# Reshaping a minibinder against acyl-coenzyme A thioesterase 13

The target is acyl-coenzyme A thioesterase 13 from *Dinothrombium tinctorium*: MNAAPLDKLQVIRQICRMLVSTGKFDSCMNKVKIINVDSGRLRAEMVVGEEHTNFGGTLHGGMVASLVDYTSSLALVTDDLQQTGFSVDLNVTFVNSANVGDCLVLDAQTVKRGKSLAYLDVSIFHKETKKIIALGKQVKYTGNNGG

The starting design is a 79-residue minibinder: MTYEFDSRAAARAFARKLRERYGDDFNVGVAYDEDRPEDDDVPVGYVYVERKSGAQISLNDQLYILLEVYRELEEEAQQ

The site centers on a helix near the target's N terminus. It offers hydrophobic side chains (Val11, Ile15, Met18) alongside polar and charged ones (Gln10, Arg13, Gln14, Arg17), with Leu6 and Leu81 on nearby loops. The starting binder lays its second helix along the hydrophobic stretch, runs its first strand past the target's Gln14, and faces the arginines with loop aspartates.

All complexes here are computer models, and all binding outcomes are predictions drawn from them rather than measurements. Each candidate is compared with the parent, the best design up to that point.

## 1. Glutamate in place of Asp6

The first candidate has glutamate in place of Asp6, in the loop after the binder's first strand, and predicted affinity is about the same. The aspartate forms a salt bridge with the target's Arg13. The longer glutamate pairs with Arg17 instead and adds a backbone hydrogen bond with the target's Gln10.

Nearby, the binder's Glu4 gains a salt bridge to the target's Arg17, while its Asp40 and Asp41 lose theirs to Arg13 and Arg17, respectively. The charges seem to trade partners for no net gain. The parent stays.

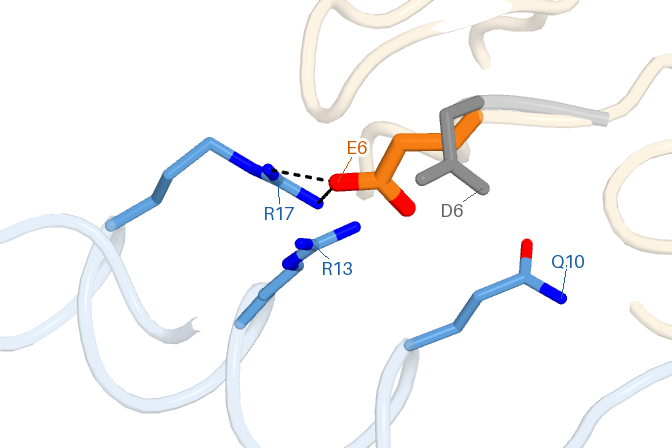
Glutamate in place of Asp6 near the target's Gln10, Arg13 and Arg17, with the old side chain gray, the new one orange and target residues blue. Dashes in these pictures mark polar contacts in a single prediction; the text counts only contacts that most of the models share.

## 2. Isoleucine in place of Glu4, phenylalanine in place of Leu67

Isoleucine in place of Glu4 on the first strand, together with phenylalanine in place of Leu67 on the second helix, is predicted to boost binding. Ile4 keeps the backbone hydrogen bond to the target's Gln14 and now rests against Arg17 instead of hydrogen bonding to it. Where Leu67 reaches only the target's Leu81, the larger Phe67 also meets Val11 and Ile15.

Both substitutions plausibly bury more nonpolar surface, though their contributions cannot be separated. Both go into the new parent.

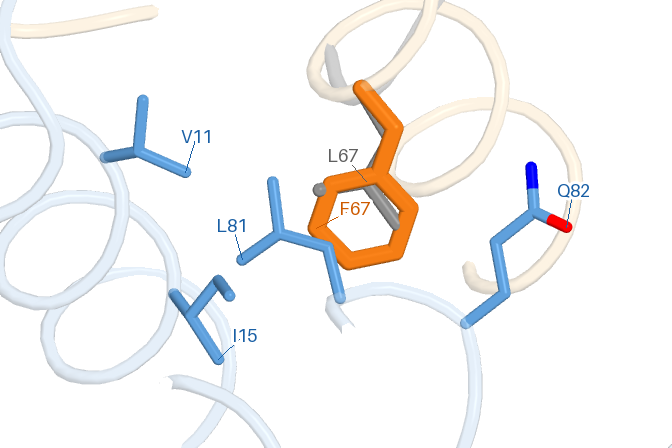
Phenylalanine in place of Leu67, with the target's Val11, Ile15, Leu81 and Gln82.

## 3. Glutamate in place of Asp6, in the new parent

With glutamate in place of Asp6 in this background, computed binding goes down. The salt bridge again moves from the target's Arg13 to Arg17, this time without the hydrogen bond to Gln10 or an acid at binder position 4. Those differences may be why a previously neutral substitution now has a cost. Asp6 is retained.

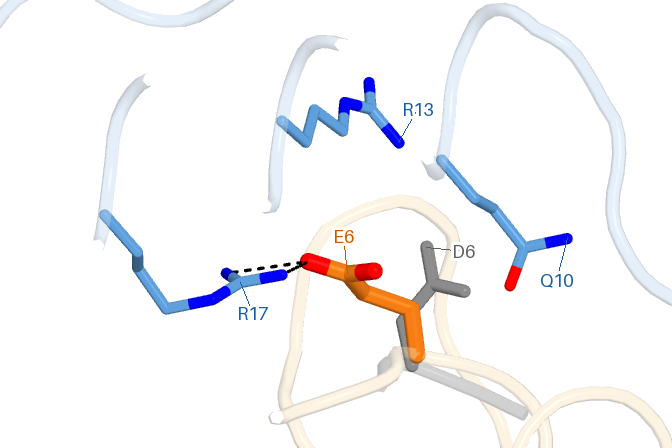
Glutamate in place of Asp6, beside the target's Gln10, Arg13 and Arg17.

## 4. Glutamate in place of Asp41

A candidate with glutamate in place of Asp41, in a binder loop, underperforms in silico. Asp41 lies against the target's Arg13 and pairs with Arg17. Glu41 pairs with Arg13 and touches Lys33, but gives up Arg17. The binder's Leu63 also loses contact with the target's Ile15.

Since the charge is unchanged, the extra length probably suits this loop less well. The aspartate stays.

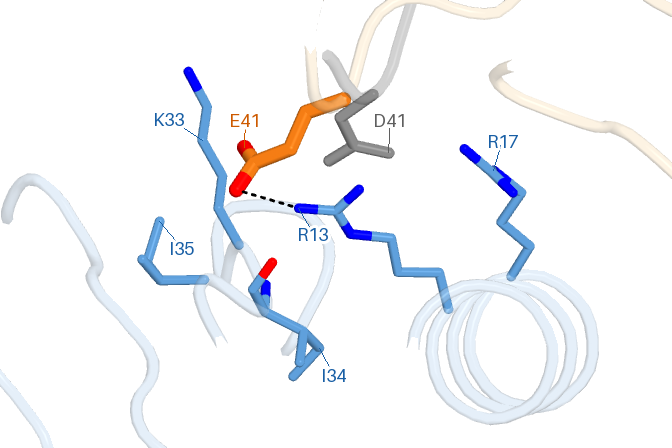
Glutamate in place of Asp41, with the target's Arg13, Arg17, Lys33, Ile34 and Ile35.

## 5. Tyrosine in place of Phe5 and Phe67

Putting tyrosine in place of both Phe5, on the first strand, and Phe67, on the second helix, leaves predicted affinity essentially unchanged. Tyr5 keeps the target's Leu6 and adds Gln10. Tyr67 keeps the target's Leu81 but exchanges Val11 and Ile15 for the polar Gln82, as might suit its hydroxyl group.

A gain at one position could be offsetting a loss at the other, or both could be neutral. Neither is kept.

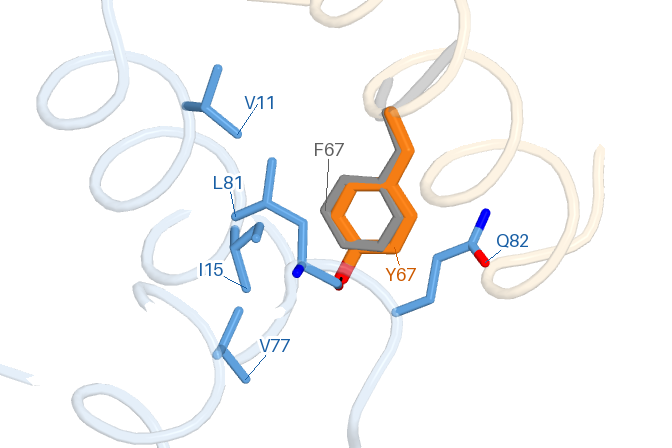
Tyrosine in place of Phe67, with the target's Val11, Ile15, Val77, Leu81 and Gln82.

## 6. Glutamate in place of Gln62

Computed binding holds steady with glutamate in place of Gln62 on the second helix. The two side chains have nearly the same shape, and both lie against the target's Met18, which offers the new charge no partner. A hydrogen bond appears between the binder's Arg71 and the backbone of the target's Leu81, without evident benefit. The parent is unchanged.

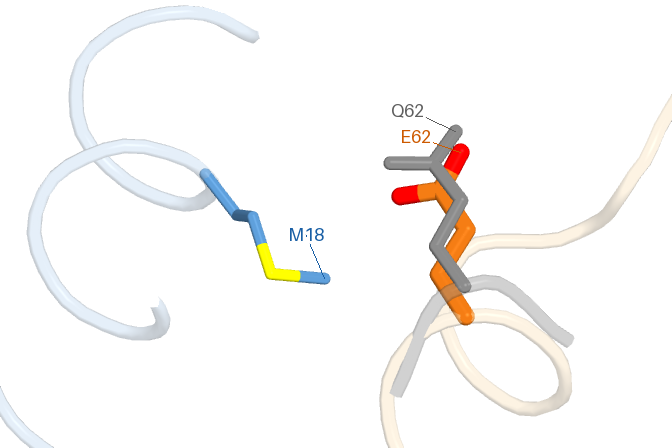
Glutamate in place of Gln62, next to the target's Met18.

## 7. Proline in place of Asp40

Proline in place of Asp40, in a binder loop, is predicted to diminish binding. The salt bridge to the target's Arg13 disappears, and the proline only grazes that residue. The neighboring Asp41 also loses its contact with the target's Arg13 and its salt bridge to Arg17.

Proline removes a charge and restricts the backbone, so it may unsettle the whole acidic loop. Asp40 remains.

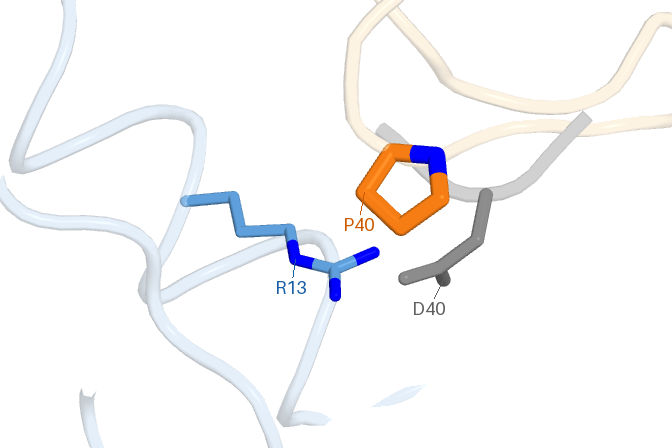
Proline in place of Asp40, near the target's Arg13.

## 8. Tyrosine in place of Phe14

With tyrosine in place of Phe14 on the binder's first helix, predicted affinity hardly moves. The phenylalanine just brushes the target's Leu6, and the tyrosine makes fuller contact. That may add little because the binder's Phe5, Tyr70 and Leu73 already meet this leucine. The substitution is dropped.

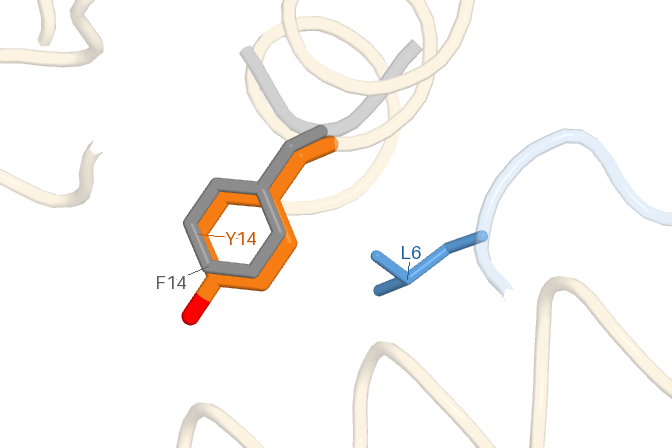
Tyrosine in place of Phe14, beside the target's Leu6.

## 9. Tryptophan in place of Phe5

The candidate with tryptophan in place of Phe5, on the first strand, outperforms the parent in silico. Phenylalanine contacts the target's Leu6, while the broader indole spans Leu6, Gln10 and Gln14. The binder's Asp6 also gains a hydrogen bond to the target's Gln10.

The tyrosine of candidate 5 reaches Gln10 but not Gln14, so the wider coverage of the target helix may be what helps, although that candidate carries a second substitution. Trp5 is carried forward.

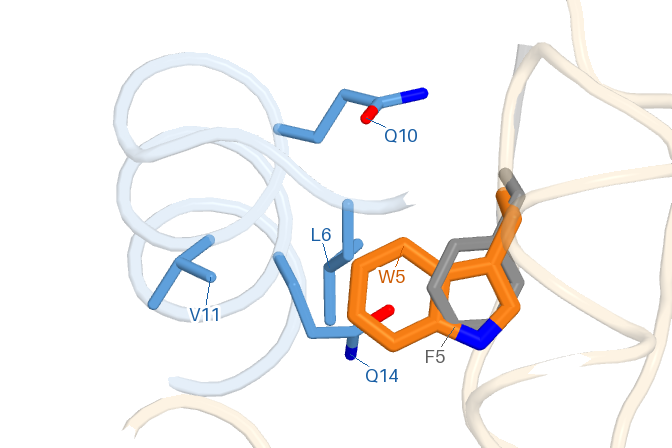
Tryptophan in place of Phe5, with the target's Leu6, Gln10, Val11 and Gln14.

## 10. Phenylalanine in place of Leu59

Predicted affinity is higher with phenylalanine in place of Leu59, early in the second helix. Leucine meets only the target's Met18, whereas the ring extends to Leu19 and Thr22. Elsewhere, the binder's Asp41 gains a salt bridge to the target's Arg13, and its Arg71 hydrogen bonds to the backbone of the target's Leu81.

The likeliest explanation is that the ring covers nonpolar surface that leucine leaves open. This candidate becomes the parent.

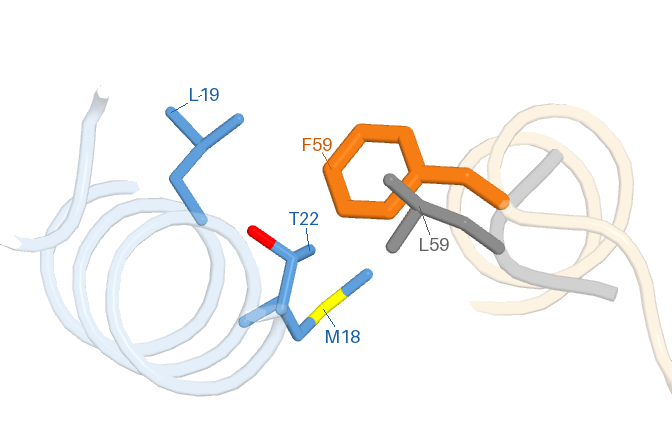
Phenylalanine in place of Leu59, with the target's Met18, Leu19 and Thr22.

## 11. Alanine in place of Leu66

Alanine in place of Leu66, midway along the second helix, sends computed binding sharply down. Leucine nestles against the target's Val11, Gln14 and Ile15, while alanine keeps no consistent contact with the target. Trimming the side chain to a methyl group probably leaves a hollow in the middle of the interface. Leu66 stays.

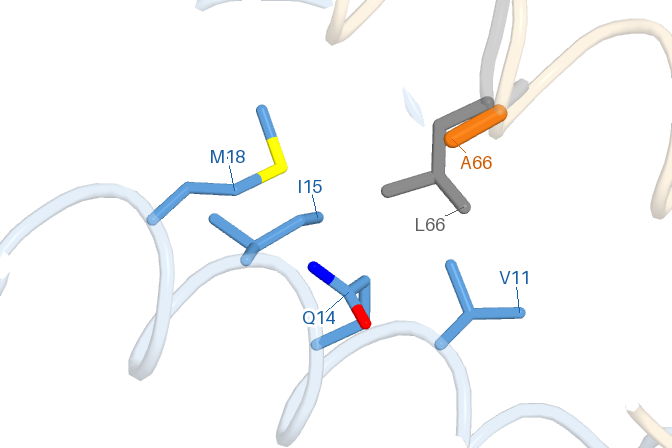
Alanine in place of Leu66, with the target's Val11, Gln14, Ile15 and Met18.

## 12. Valine in place of Asp6

With valine in place of Asp6, in the loop after the first strand, predicted affinity is far lower. The parent's aspartate hydrogen bonds to the target's Gln10 and pairs with Arg13, and valine's side chain can do neither.

The variant has no reliably modeled binding position, so its contacts cannot be read. Together with the glutamate candidates, it suggests that charge matters here and that the shorter acid is the safer choice. Asp6 is kept.

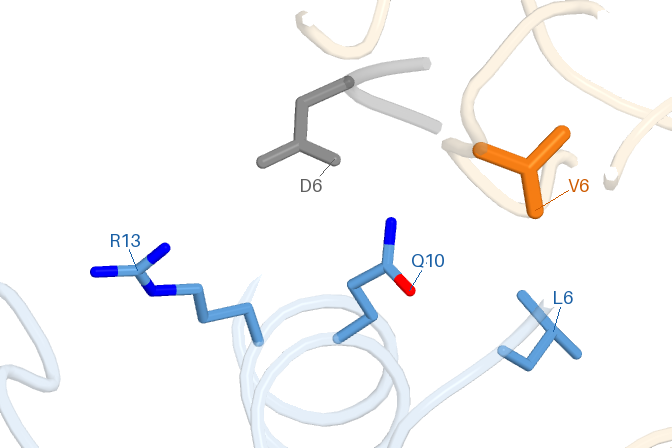
Valine in place of Asp6, laid onto the parent's pose near the target's Leu6, Gln10 and Arg13.

## 13. Leucine in place of Ser7

Leucine in place of Ser7, in the same binder loop, is predicted to diminish binding greatly. Serine makes only glancing contact with the target's Gln10, and the leucine variant cannot be placed on the target with confidence.

So light a contact does not explain the drop. The serine may help shape the turn into the binder's first helix, but that is conjecture. The parent stands.

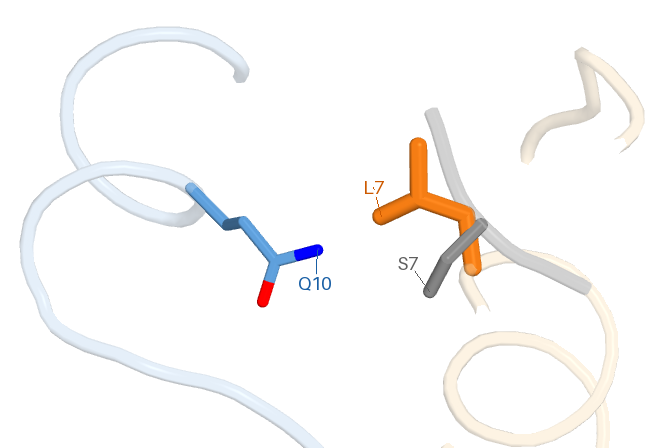
Leucine in place of Ser7, overlaid on the parent's pose beside the target's Gln10.

## 14. Serine in place of Asn60

A candidate with serine in place of Asn60, on the second helix, performs about like the parent in silico. The asparagine skims the target's Gln83, and the serine version forms a backbone hydrogen bond with it. Such a bond at the rim probably competes with water and yields little. Asn60 is retained.

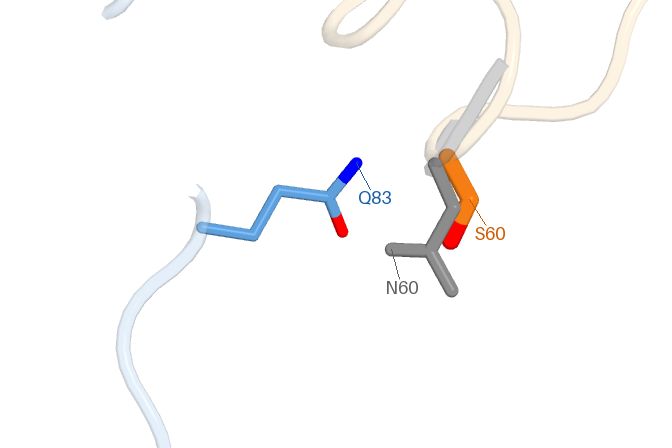
Serine in place of Asn60, next to the target's Gln83.

## 15. Glutamine in place of Phe59, methionine in place of Tyr70

Computed binding goes down steeply with glutamine in place of Phe59 and methionine in place of Tyr70, both on the second helix. Gln59 keeps the target's Thr22 but loses Met18 and Leu19. Met70 keeps the target's Leu6 and Val11 but loses Asp7 and Leu81. The binder also loses Asp41's salt bridge to the target's Arg13 and Arg71's hydrogen bond to Leu81.

Removing both rings probably loosens both ends of the hydrophobic stretch, though the loss cannot be assigned to either substitution alone. Neither is kept.

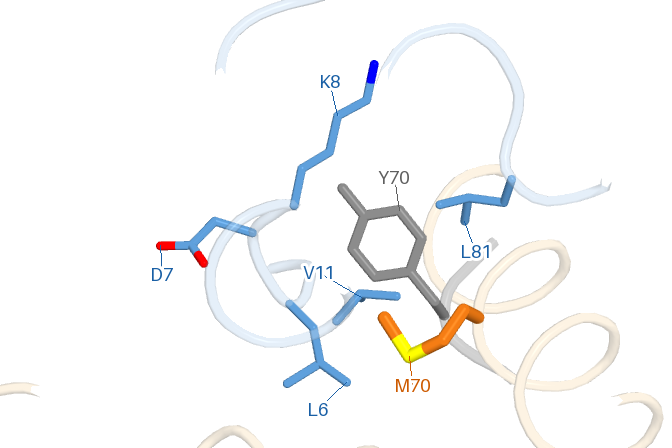
Methionine in place of Tyr70, with the target's Leu6, Asp7, Lys8, Val11 and Leu81.

## 16. Asparagine in place of Leu66

Predicted affinity is much lower with asparagine in place of Leu66 on the second helix. Leucine sits against the target's Val11, Gln14 and Ile15, but the variant gives no dependable model of the complex.

Asparagine is close to leucine in shape, yet polar and less suited to helices. Read alongside the alanine result, this suggests the position needs both bulk and hydrophobicity. The leucine remains.

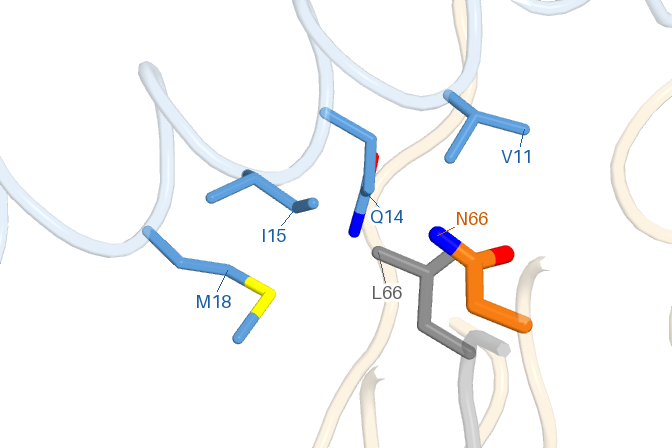
Asparagine in place of Leu66, laid onto the parent's pose near the target's Val11, Gln14, Ile15 and Met18.

## 17. Arginine in place of Glu74

Arginine in place of Glu74, late in the second helix, makes no appreciable difference to computed binding. Neither side chain holds a lasting contact with the target, which is probably why reversing the charge is tolerated. The parent is kept.

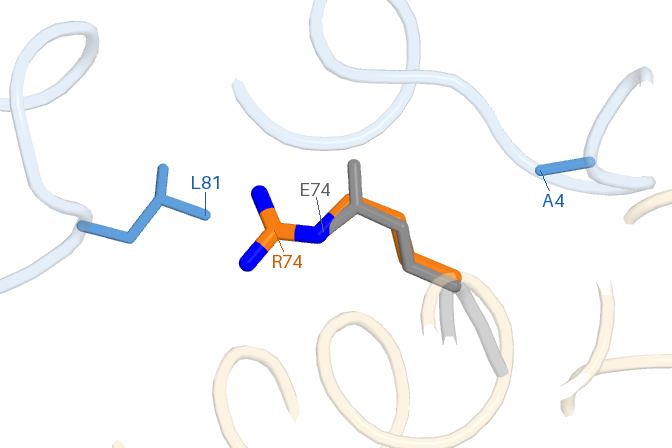
Arginine in place of Glu74, with the target's Ala4 and Leu81.

## What this target wants from a binder

The best design is candidate 10: MTYIWDSRAAARAFARKLRERYGDDFNVGVAYDEDRPEDDDVPVGYVYVERKSGAQISFNDQLYILFEVYRELEEEAQQ

It has isoleucine in place of Glu4, tryptophan in place of Phe5, phenylalanine in place of Leu59 and phenylalanine in place of Leu67. Its predicted affinity is far higher than the starting design's, and its interface is modeled with confidence.

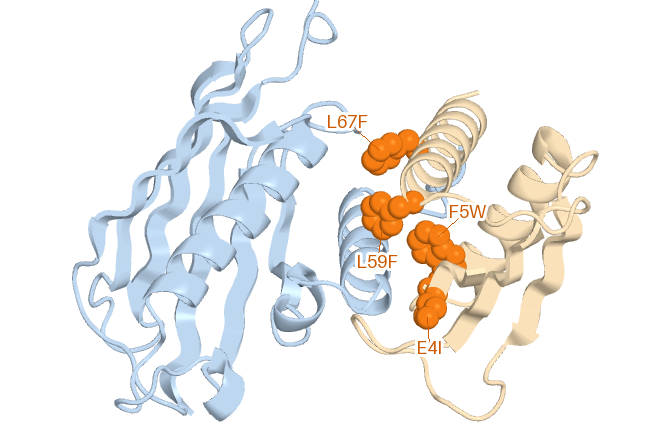
The final complex, with the target pale blue, the binder pale orange and side chains that differ from the start shown as orange spheres.

The predictions favor a hydrophobic face on the binder's second helix. Leu66 supplies a medium-sized nonpolar side chain against the target's Val11 and Ile15, and Phe59 extends the coverage to Met18, Leu19 and Thr22. The binder's Leu63, Phe67 and Tyr70 complete this face, though none is varied alone. On the first strand, the predictions favor a broad aromatic at position 5, spanning the target's Leu6, Gln10 and Gln14, and are compatible with isoleucine beside it.

Facing the target's Arg13 and Arg17, they favor aspartates at binder positions 6, 40 and 41. Binder positions 14, 60, 62 and 74 tolerate the substitutions tried, with no predicted gain.

The models argue against a small or polar residue at binder position 66, leucine at 7, and losing the rings at 59 and 70 together. They also disfavor valine at 6, proline at 40, and lengthening Asp6 or Asp41 to glutamate.